The surface that the binder covered on its target, a PARP-type domain-containing protein from Aspergillus, combined a hydrophobic patch on and around a set of strands, a loop with exposed backbone, and a rim rich in lysine and arginine. The binder was a helical minibinder of 64 residues. All structures and effects on binding described here came from computation, not from experiment.

Target sequence: MPSYRLEQASTGRAGCQNKECKDEKVKIAKGELRLGTWVDTERIQAFFWRHWGCVTPRIIASLNENLGDDDEKDYEQLDGFEDLTPENQEKVKKALEQGHVDDKEWKGDIEMNRPGKNGFRKRGSKKKTAAAEVCLTITTM

Starting binder sequence: QNYEDYTDWFWDLMNEFENYAYENGYDDPDIDDLDQEERAMFFDFMIRKGYSPEEAEAFLIALQ

Predicted complex (target, then binder):
Amino acid sequence: MPSYRLEQASTGRAGCQNKECKDEKVKIAKGELRLGTWVDTERIQAFFWRHWGCVTPRIIASLNENLGDDDEKDYEQLDGFEDLTPENQEKVKKALEQGHVDDKEWKGDIEMNRPGKNGFRKRGSKKKTAAAEVCLTITTM
Amino acid sequence: QNYEDYTDWFWDLMNEFENYAYENGYDDPDIDDLDQEERAMFFDFMIRKGYSPEEAEAFLIALQ
Repeated sequence: MPSYRLEQASTGRAGCQNKECKDEKVKIAKGELRLGTWVDTERIQAFFWRHWGCVTPRIIASLNENLGDDDEKDYEQLDGFEDLTPENQEKVKKALEQGHVDDKEWKGDIEMNRPGKNGFRKRGSKKKTAAAEVCLTITTM
Repeated sequence: QNYEDYTDWFWDLMNEFENYAYENGYDDPDIDDLDQEERAMFFDFMIRKGYSPEEAEAFLIALQ
């Protein structure tokens, strides 16, 4: 099971694992609520961070699995939860209870921000490249 | 060692993967939810770069 940590960011220098945040070069601001996933390989031992609004319903489900399936959740079992501000603690509790982060914070398509969904954007099937289509069109010159 | 900077390094690697996928007939792979064929391409790409299958799996988990 993945290892997670919650914190208000200690610096403003960390990037976010959301592809759109990377493409737009949006960093996680100092003090902002973020979720880290622990990566431990021979080369890298580090948390890979996400803005709270980039935490998917799949990740929320994984956090709930880590807490177990009981009537009263012990949120202090979440690494870093006890050190969060009361406001951020409530955000986390609400997200775990409903199965997704608040829609106003969510960075993706709203329909993807629901339990059982995965990813940020509604996707169509796409298996073919523009390079293959370019080869087909060259013969019309 | 400042591990907070690995996100930029990692996304440079993922940009290379997107180019690899494009060269192999896949435009804009679904990084958040790779299908079976895209996952096989990702593992092939990572092994070619010198990573183990175990490392490739760890990075996929971090990308979710």

In the starting model, binder residues Y6, W9, F10, F59 and A62 covered the patch formed by target V39, I44, A46 and F48. Around it, binder D8, E18 and E55 made salt bridges to the basic rim. Each mutant was built on the current lead, meaning the best design so far, and judged against it.

The first mutant combined W11E and D35W. In the binder's first helix, W11 lay against target Q17, K19 and K22, while the loop residue D35 had no lasting contact. The pair was predicted to be damaging and was dropped. The mutant could not be placed reliably on the target, so its contacts were unknown, and neither mutation could be blamed alone.

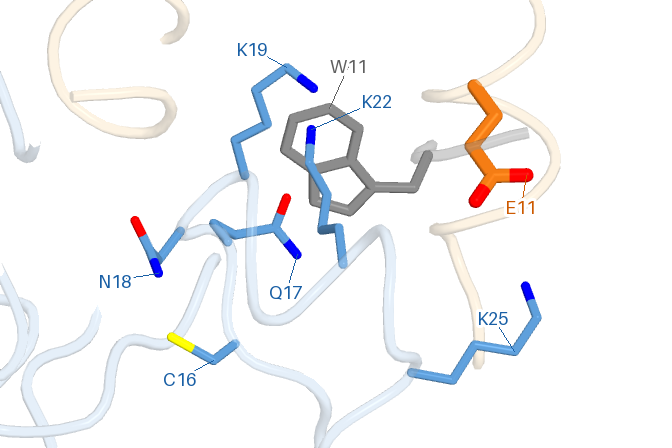
W11E near target Q17, K19 and K22, with the old side chain in gray, the new one in orange and target residues in blue. Here and below, any dashes link polar atoms that lie close in one sampled model; the description keeps to bonds found in a majority of the models.

D32E lengthened an acidic side chain in a binder loop, where aspartate had rested against target G119 and F120. The mutation was predicted to be tolerated, with no real gain, and the starting design remained the current lead. Glutamate still touched F120 and hydrogen-bonded to the backbone of target K19, while its own backbone bonded to N118. These bonds may only have offset the cost of ordering a longer side chain.

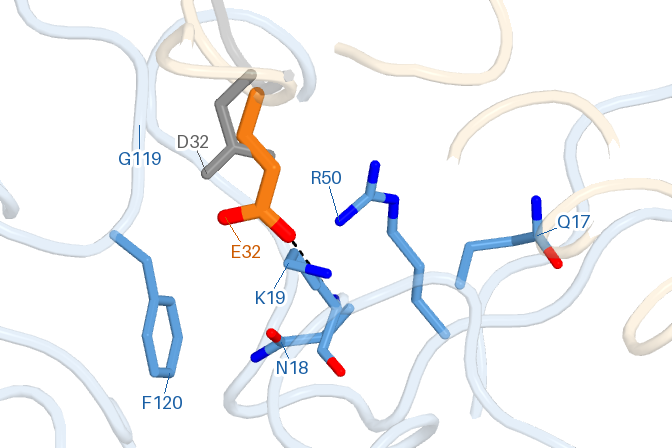
D32E beside target K19, G119 and F120.

E37K reversed a charge in the binder's second helix, at a position with no persistent target contact. The score was essentially unchanged, and the mutation was not kept. Lysine found no steady partner either, which probably explained why so drastic a chemical change mattered so little.

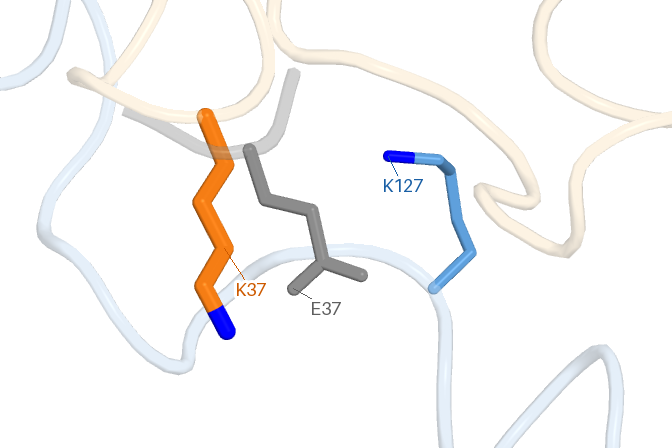
E37K shown with target K127.

In the binder's third helix, E55Q replaced a glutamate that touched target T41 and formed a salt bridge with R43. This mutant was inferior by the score and was discarded. Its model gave no trustworthy binding arrangement. Because glutamine has nearly the shape of glutamate but lacks the charge, loss of the pairing with R43 was the likely cause.

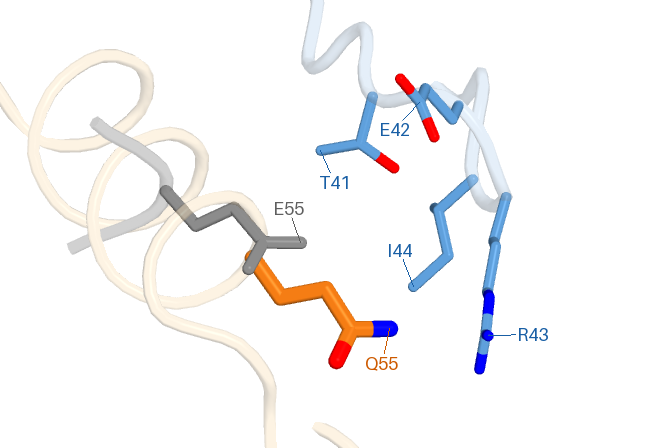
E55Q next to target T41, E42, R43 and I44.

F10M and G50M were then made together. Binder F10, in the first helix, contacted target Q17 and F48, and the loop residue G50 hydrogen-bonded through its backbone to target R43. The combination was predicted to be damaging, so the current lead stood. No dependable pose emerged, and this mutant alone could not distinguish the effect of losing an aromatic ring from that of losing a flexible glycine.

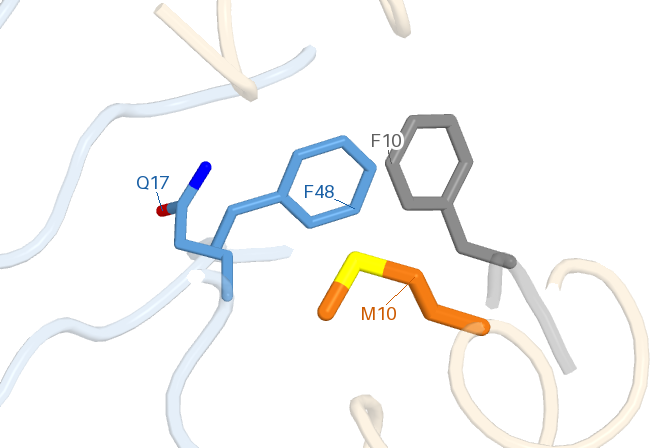
F10M, one mutation of the pair, with target Q17 and F48.

W11K put a positive charge in place of the binder tryptophan that lay against target Q17, K19 and K22. By the score it was inferior, and it was set aside. Again the binder's placement was uncertain. Repulsion from the target lysines was plausible, although the earlier glutamate mutant, with its second mutation, had also lost ground, so this site may have been poorly suited to either charge.

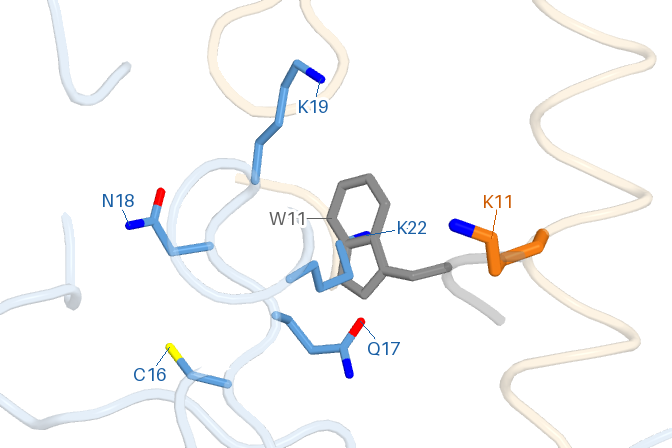
W11K among target Q17, K19 and K22.

A62L enlarged a third-helix residue of the binder that touched target F48. It was predicted to be tolerated but no improvement, and alanine stayed. Leucine reached target T37 and V39 as well, and its backbone bonded to R50, while binder L63 lost its own bond to that arginine. Binder E37 also gained a salt bridge to target K128. Wider contact thus did not guarantee better predicted binding.

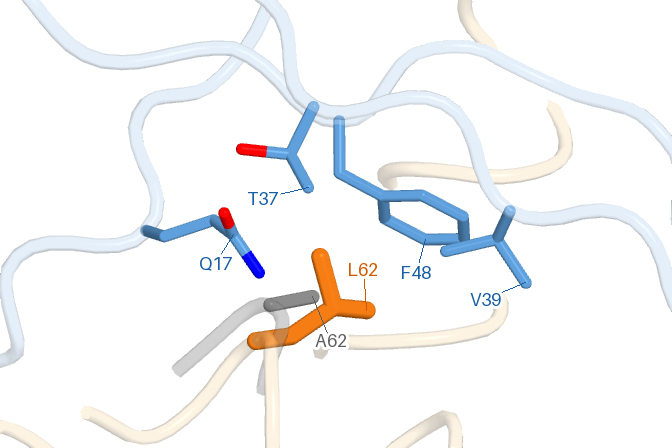
A62L facing target T37, V39 and F48.

Y51F removed the hydroxyl from a binder loop tyrosine that leaned on target R43. This mutation was predicted to be advantageous, and the mutant became the current lead. Phenylalanine kept the contact with R43, suggesting that the ring was the useful part. Elsewhere, binder T7 gained a hydrogen bond to the backbone of target G15, and binder W11 shifted from target Q17 and K19 toward G15 and K25. The benefit may have come partly from this resettling of the first helix.

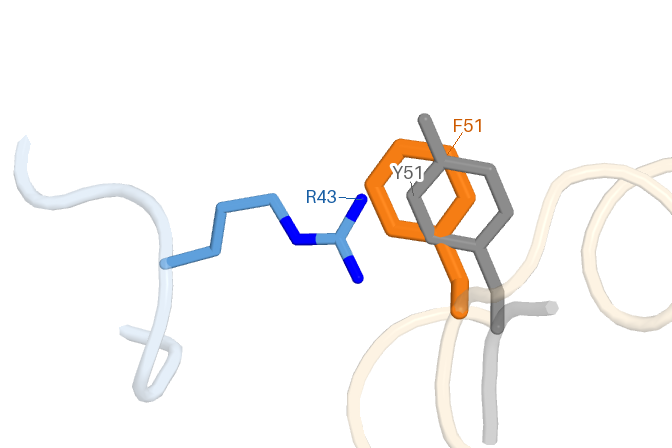
Y51F alongside target R43.

R39M took away a positive charge in the binder's second helix that sat close to target R58. The mutant scored about level with the current lead and was not carried forward. Methionine made no stable contact with the target. Any repulsion between the arginines had probably been weak, as it often is when water screens the charges.

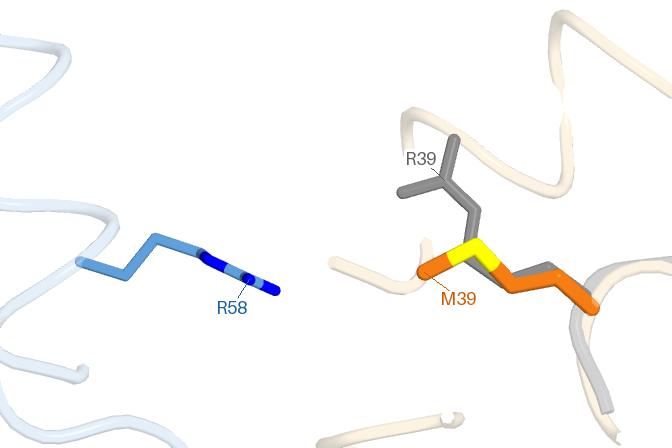
R39M shown with target R58.

F10M was next made by itself, replacing the binder ring that contacted target Q17 and F48. The mutant was superior by the score, and F10M joined Y51F in the current lead. Methionine touched the same residues, while binder W9 lost contact with F48, so the contacts did not explain the gain. A flexible hydrophobic chain may simply have fitted better. The result cast suspicion on G50M in the earlier pair, although that mutant had also lacked Y51F.

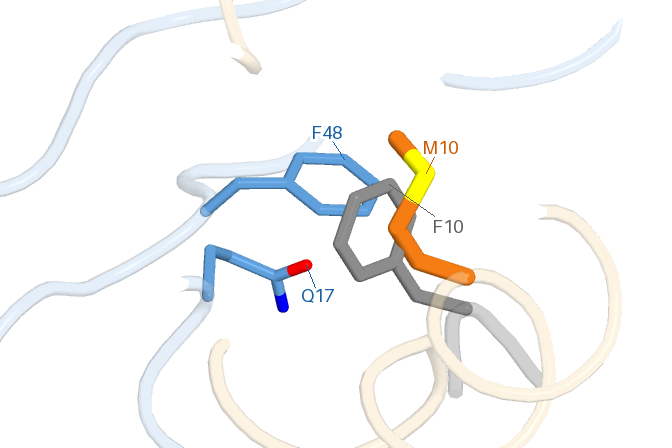
F10M against target Q17 and F48.

Near the binder's C terminus, L63I altered a residue whose backbone hydrogen-bonded to target R50. The exchange was predicted to be neutral, and leucine was retained. Isoleucine preserved the bond, as expected for a main-chain interaction. New contacts elsewhere, including binder Y3 with target W38, may have been balanced by the loss of a salt bridge between binder D32 and target R50.

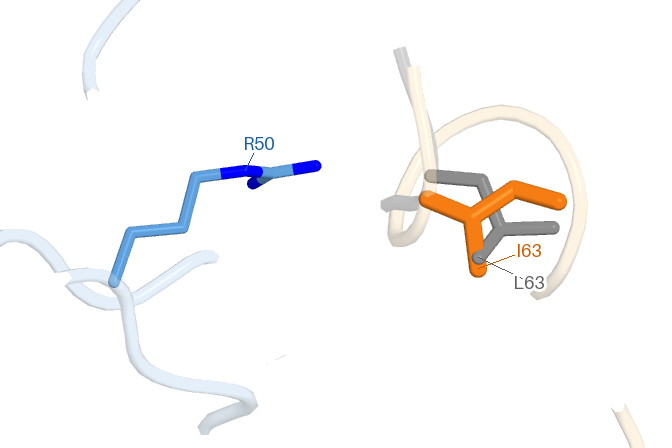
L63I beside target R50.

At the binder's other end, Y3L replaced a loop tyrosine that rested on target F47. The prediction was that this was damaging, and it was rejected. Leucine only grazed target R13, and binder Y6 lost its contact with target F48. The smaller aliphatic side chain apparently could not stand in for a ring that helped seat the start of the first helix.

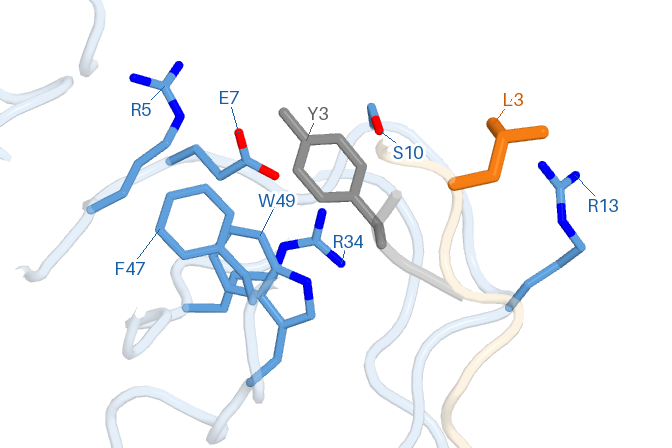
Y3L with target R13, F47 and W49 among the surrounding residues.

G50Q added a side chain to the binder loop glycine whose backbone bonded to target R43. This mutant ranked as inferior by the score and went no further. The bond survived, but binder Y6 again came away from target F48. Both mutants that replaced G50 had now lost ground, which suggested that the loop favored a backbone shape most easily adopted by glycine.

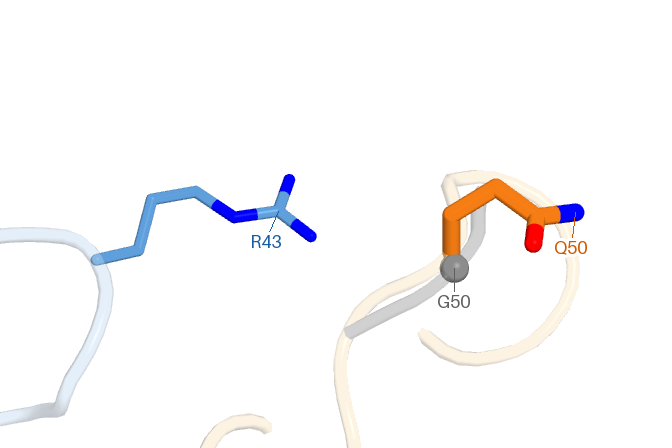
G50Q next to target R43.

D27Q and P29Y changed the loop after the binder's first helix. D27 touched target K128 and lay near the like-charged E133, while P29 only brushed target K19. Together they were predicted to be severely damaging, and neither was kept. Tyrosine settled against K19, which glutamine scarcely reached. Despite some other new contacts, binder Y6 lost target I44 and F48, and binder T7 lost its bond to target G15. The altered loop seemed to have shifted the binder at the expense of its first helix, though the share of each mutation was unknown.

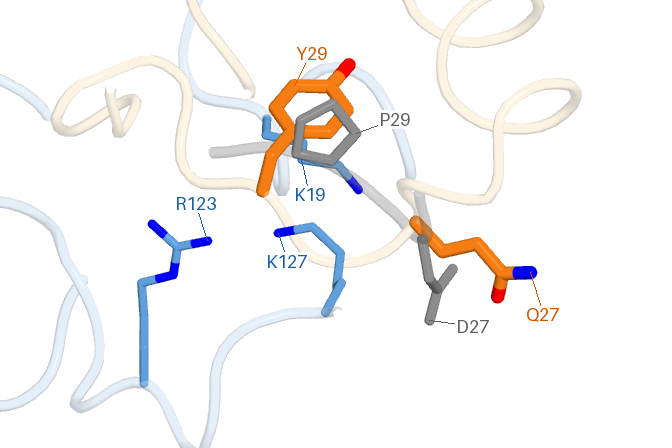
D27Q and P29Y near target K19, R123 and K127, with the old binder laid onto the new pose.

Another pair was D32N and F59L. In the current lead, binder D32 formed a salt bridge with target R50 and touched F120, while F59, in the third helix, covered target V39, T41, I44 and F48. The pair was predicted to be advantageous, and both entered the current lead. Asparagine hydrogen-bonded to the backbone of target Q17 and K19, and its own backbone bonded to R58. Leucine kept I44 and F48, and binder W9 regained F48 as Y6 lost it. An amide can donate hydrogen bonds that a carboxylate cannot, which may have helped, but neither mutation was tested alone.

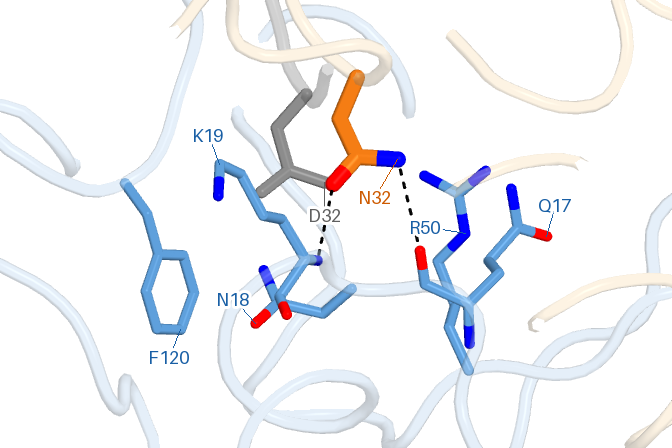
D32N amid target Q17, K19, R50 and F120.

T7E introduced a longer, charged side chain into the binder's first helix, where threonine sat against target G15 and bonded to its backbone. The mutant was far inferior by the score and was abandoned. Glutamate still bonded to G15 but lay against target A14. Binder Y3, W9 and M10 lost their contacts with target F47, F48 and Q17, respectively, suggesting that there was too little room for glutamate without displacing the helix.

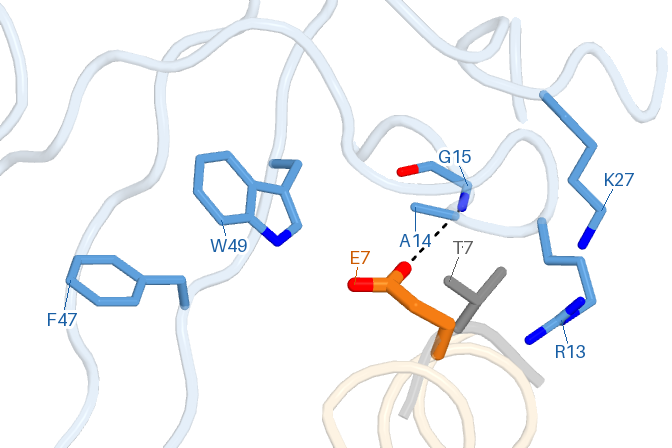
T7E near target A14, G15, F47 and W49.

W11N placed a small, neutral amide where the binder tryptophan now spread over target G15, K22, K25, V26 and K27 and bonded to the backbone of C16. It proved superior by the score and was adopted into the current lead. Asparagine kept the C16 bond and the K22 contact. Binder Y6 regained target F48, and binder T7 reached C16 and traded its bond to the G15 backbone for one to the backbone of target W49. Asparagine plausibly supplied the hydrogen bond with less bulk and without the charge of glutamate or lysine, though those had been tried in the starting design.

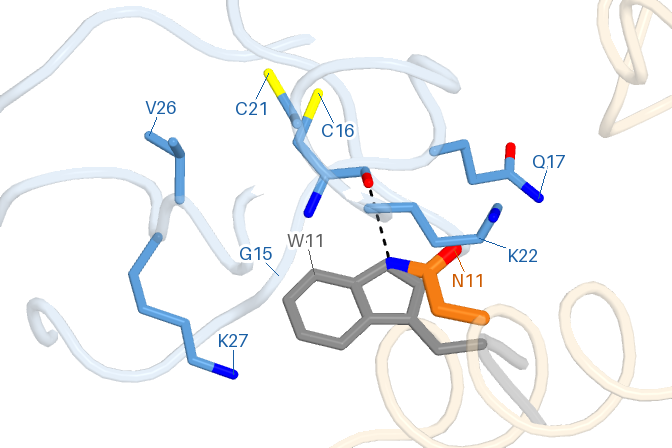
W11N with target G15, C16, K22, V26 and K27.

T7E was tried again in this new setting, where binder T7 nestled against target G15, C16 and Q17 and bonded to the W49 backbone. It was predicted to be strongly damaging, and threonine stayed. Glutamate once more lay on target A14 and bonded to G15, while binder D8 lost its own bond to G15 and its salt bridge to target K27. A similar result in two backgrounds supported the idea of a tight site suited to a short side chain.

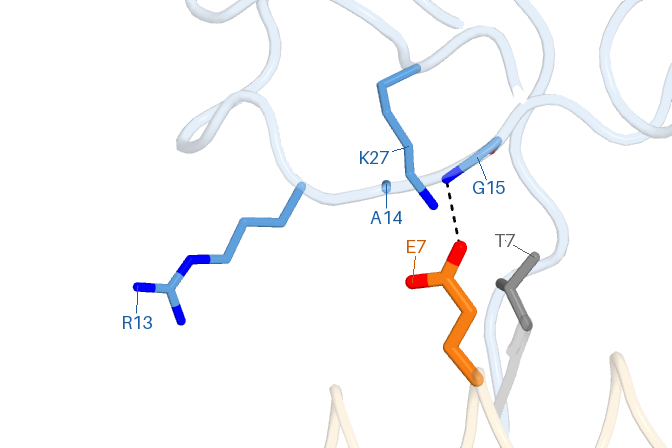
T7E near target R13, A14, G15 and K27, with the old binder laid onto the new pose.

P29V exchanged the binder loop proline that made only glancing contact with target K19. The score placed this mutant as inferior, leaving the current lead unchanged. Valine lightly touched target K19 and R123, and neighboring binder D28 lost its salt bridge to K19. Proline may have held the loop in shape, a reading consistent with the earlier pair containing P29Y.

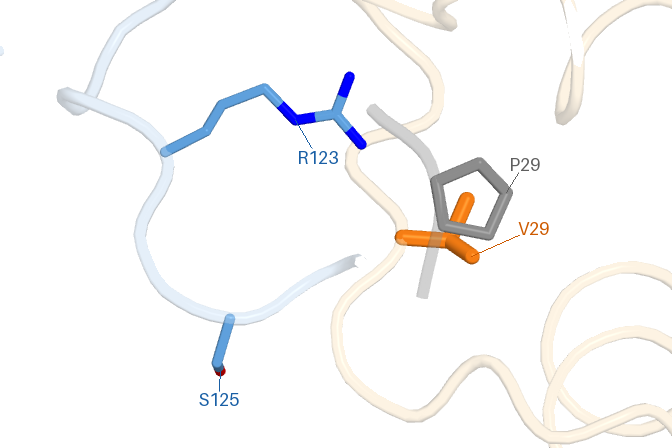
P29V shown with target R123 and S125.

The best design overall carried F10M, W11N, D32N, Y51F and F59L. It was far superior to the starting design by the score, and its interface was predicted with confidence.

Final binder sequence: QNYEDYTDWMNDLMNEFENYAYENGYDDPDINDLDQEERAMFFDFMIRKGFSPEEAEALLIALQ

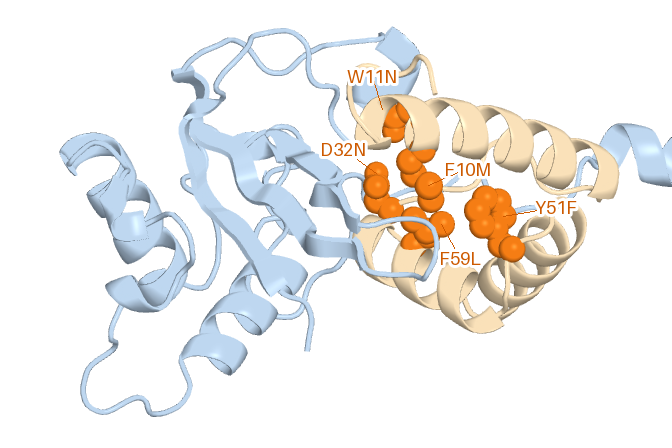
The whole final complex, with the target in pale blue, the binder in pale orange and side chains that differ from the start as orange spheres.

Taken together, the predictions favored a binder that covered target V39, I44, A46 and F48 with hydrophobic side chains: rings at binder positions 6 and 9, methionine at 10, and leucine at 59, the last tested only alongside D32N. Tyrosine at binder position 3 was preferred to leucine. Along the exposed target backbone from G15 to K19, they favored compact, neutral hydrogen-bonding residues, namely binder T7, N11 and N32. The basic rim was met by acids, with binder D8 pairing with target K27, E18 with K19 and K22, D28 with K19, D33 with R58, and E55 with R43. Target R43 was also better served by phenylalanine than by tyrosine at binder position 51.

The changes to avoid in the binder, by these predictions, were a long acidic side chain at position 7, a charge at 11, loss of the charge at 55, and replacement of the loop residues P29 and G50. The substitutions tried at 37, 39, 62 and 63 made little difference. Above all, the models appeared to favor side chains that let the first helix sit closely against the target over those that merely added bulk.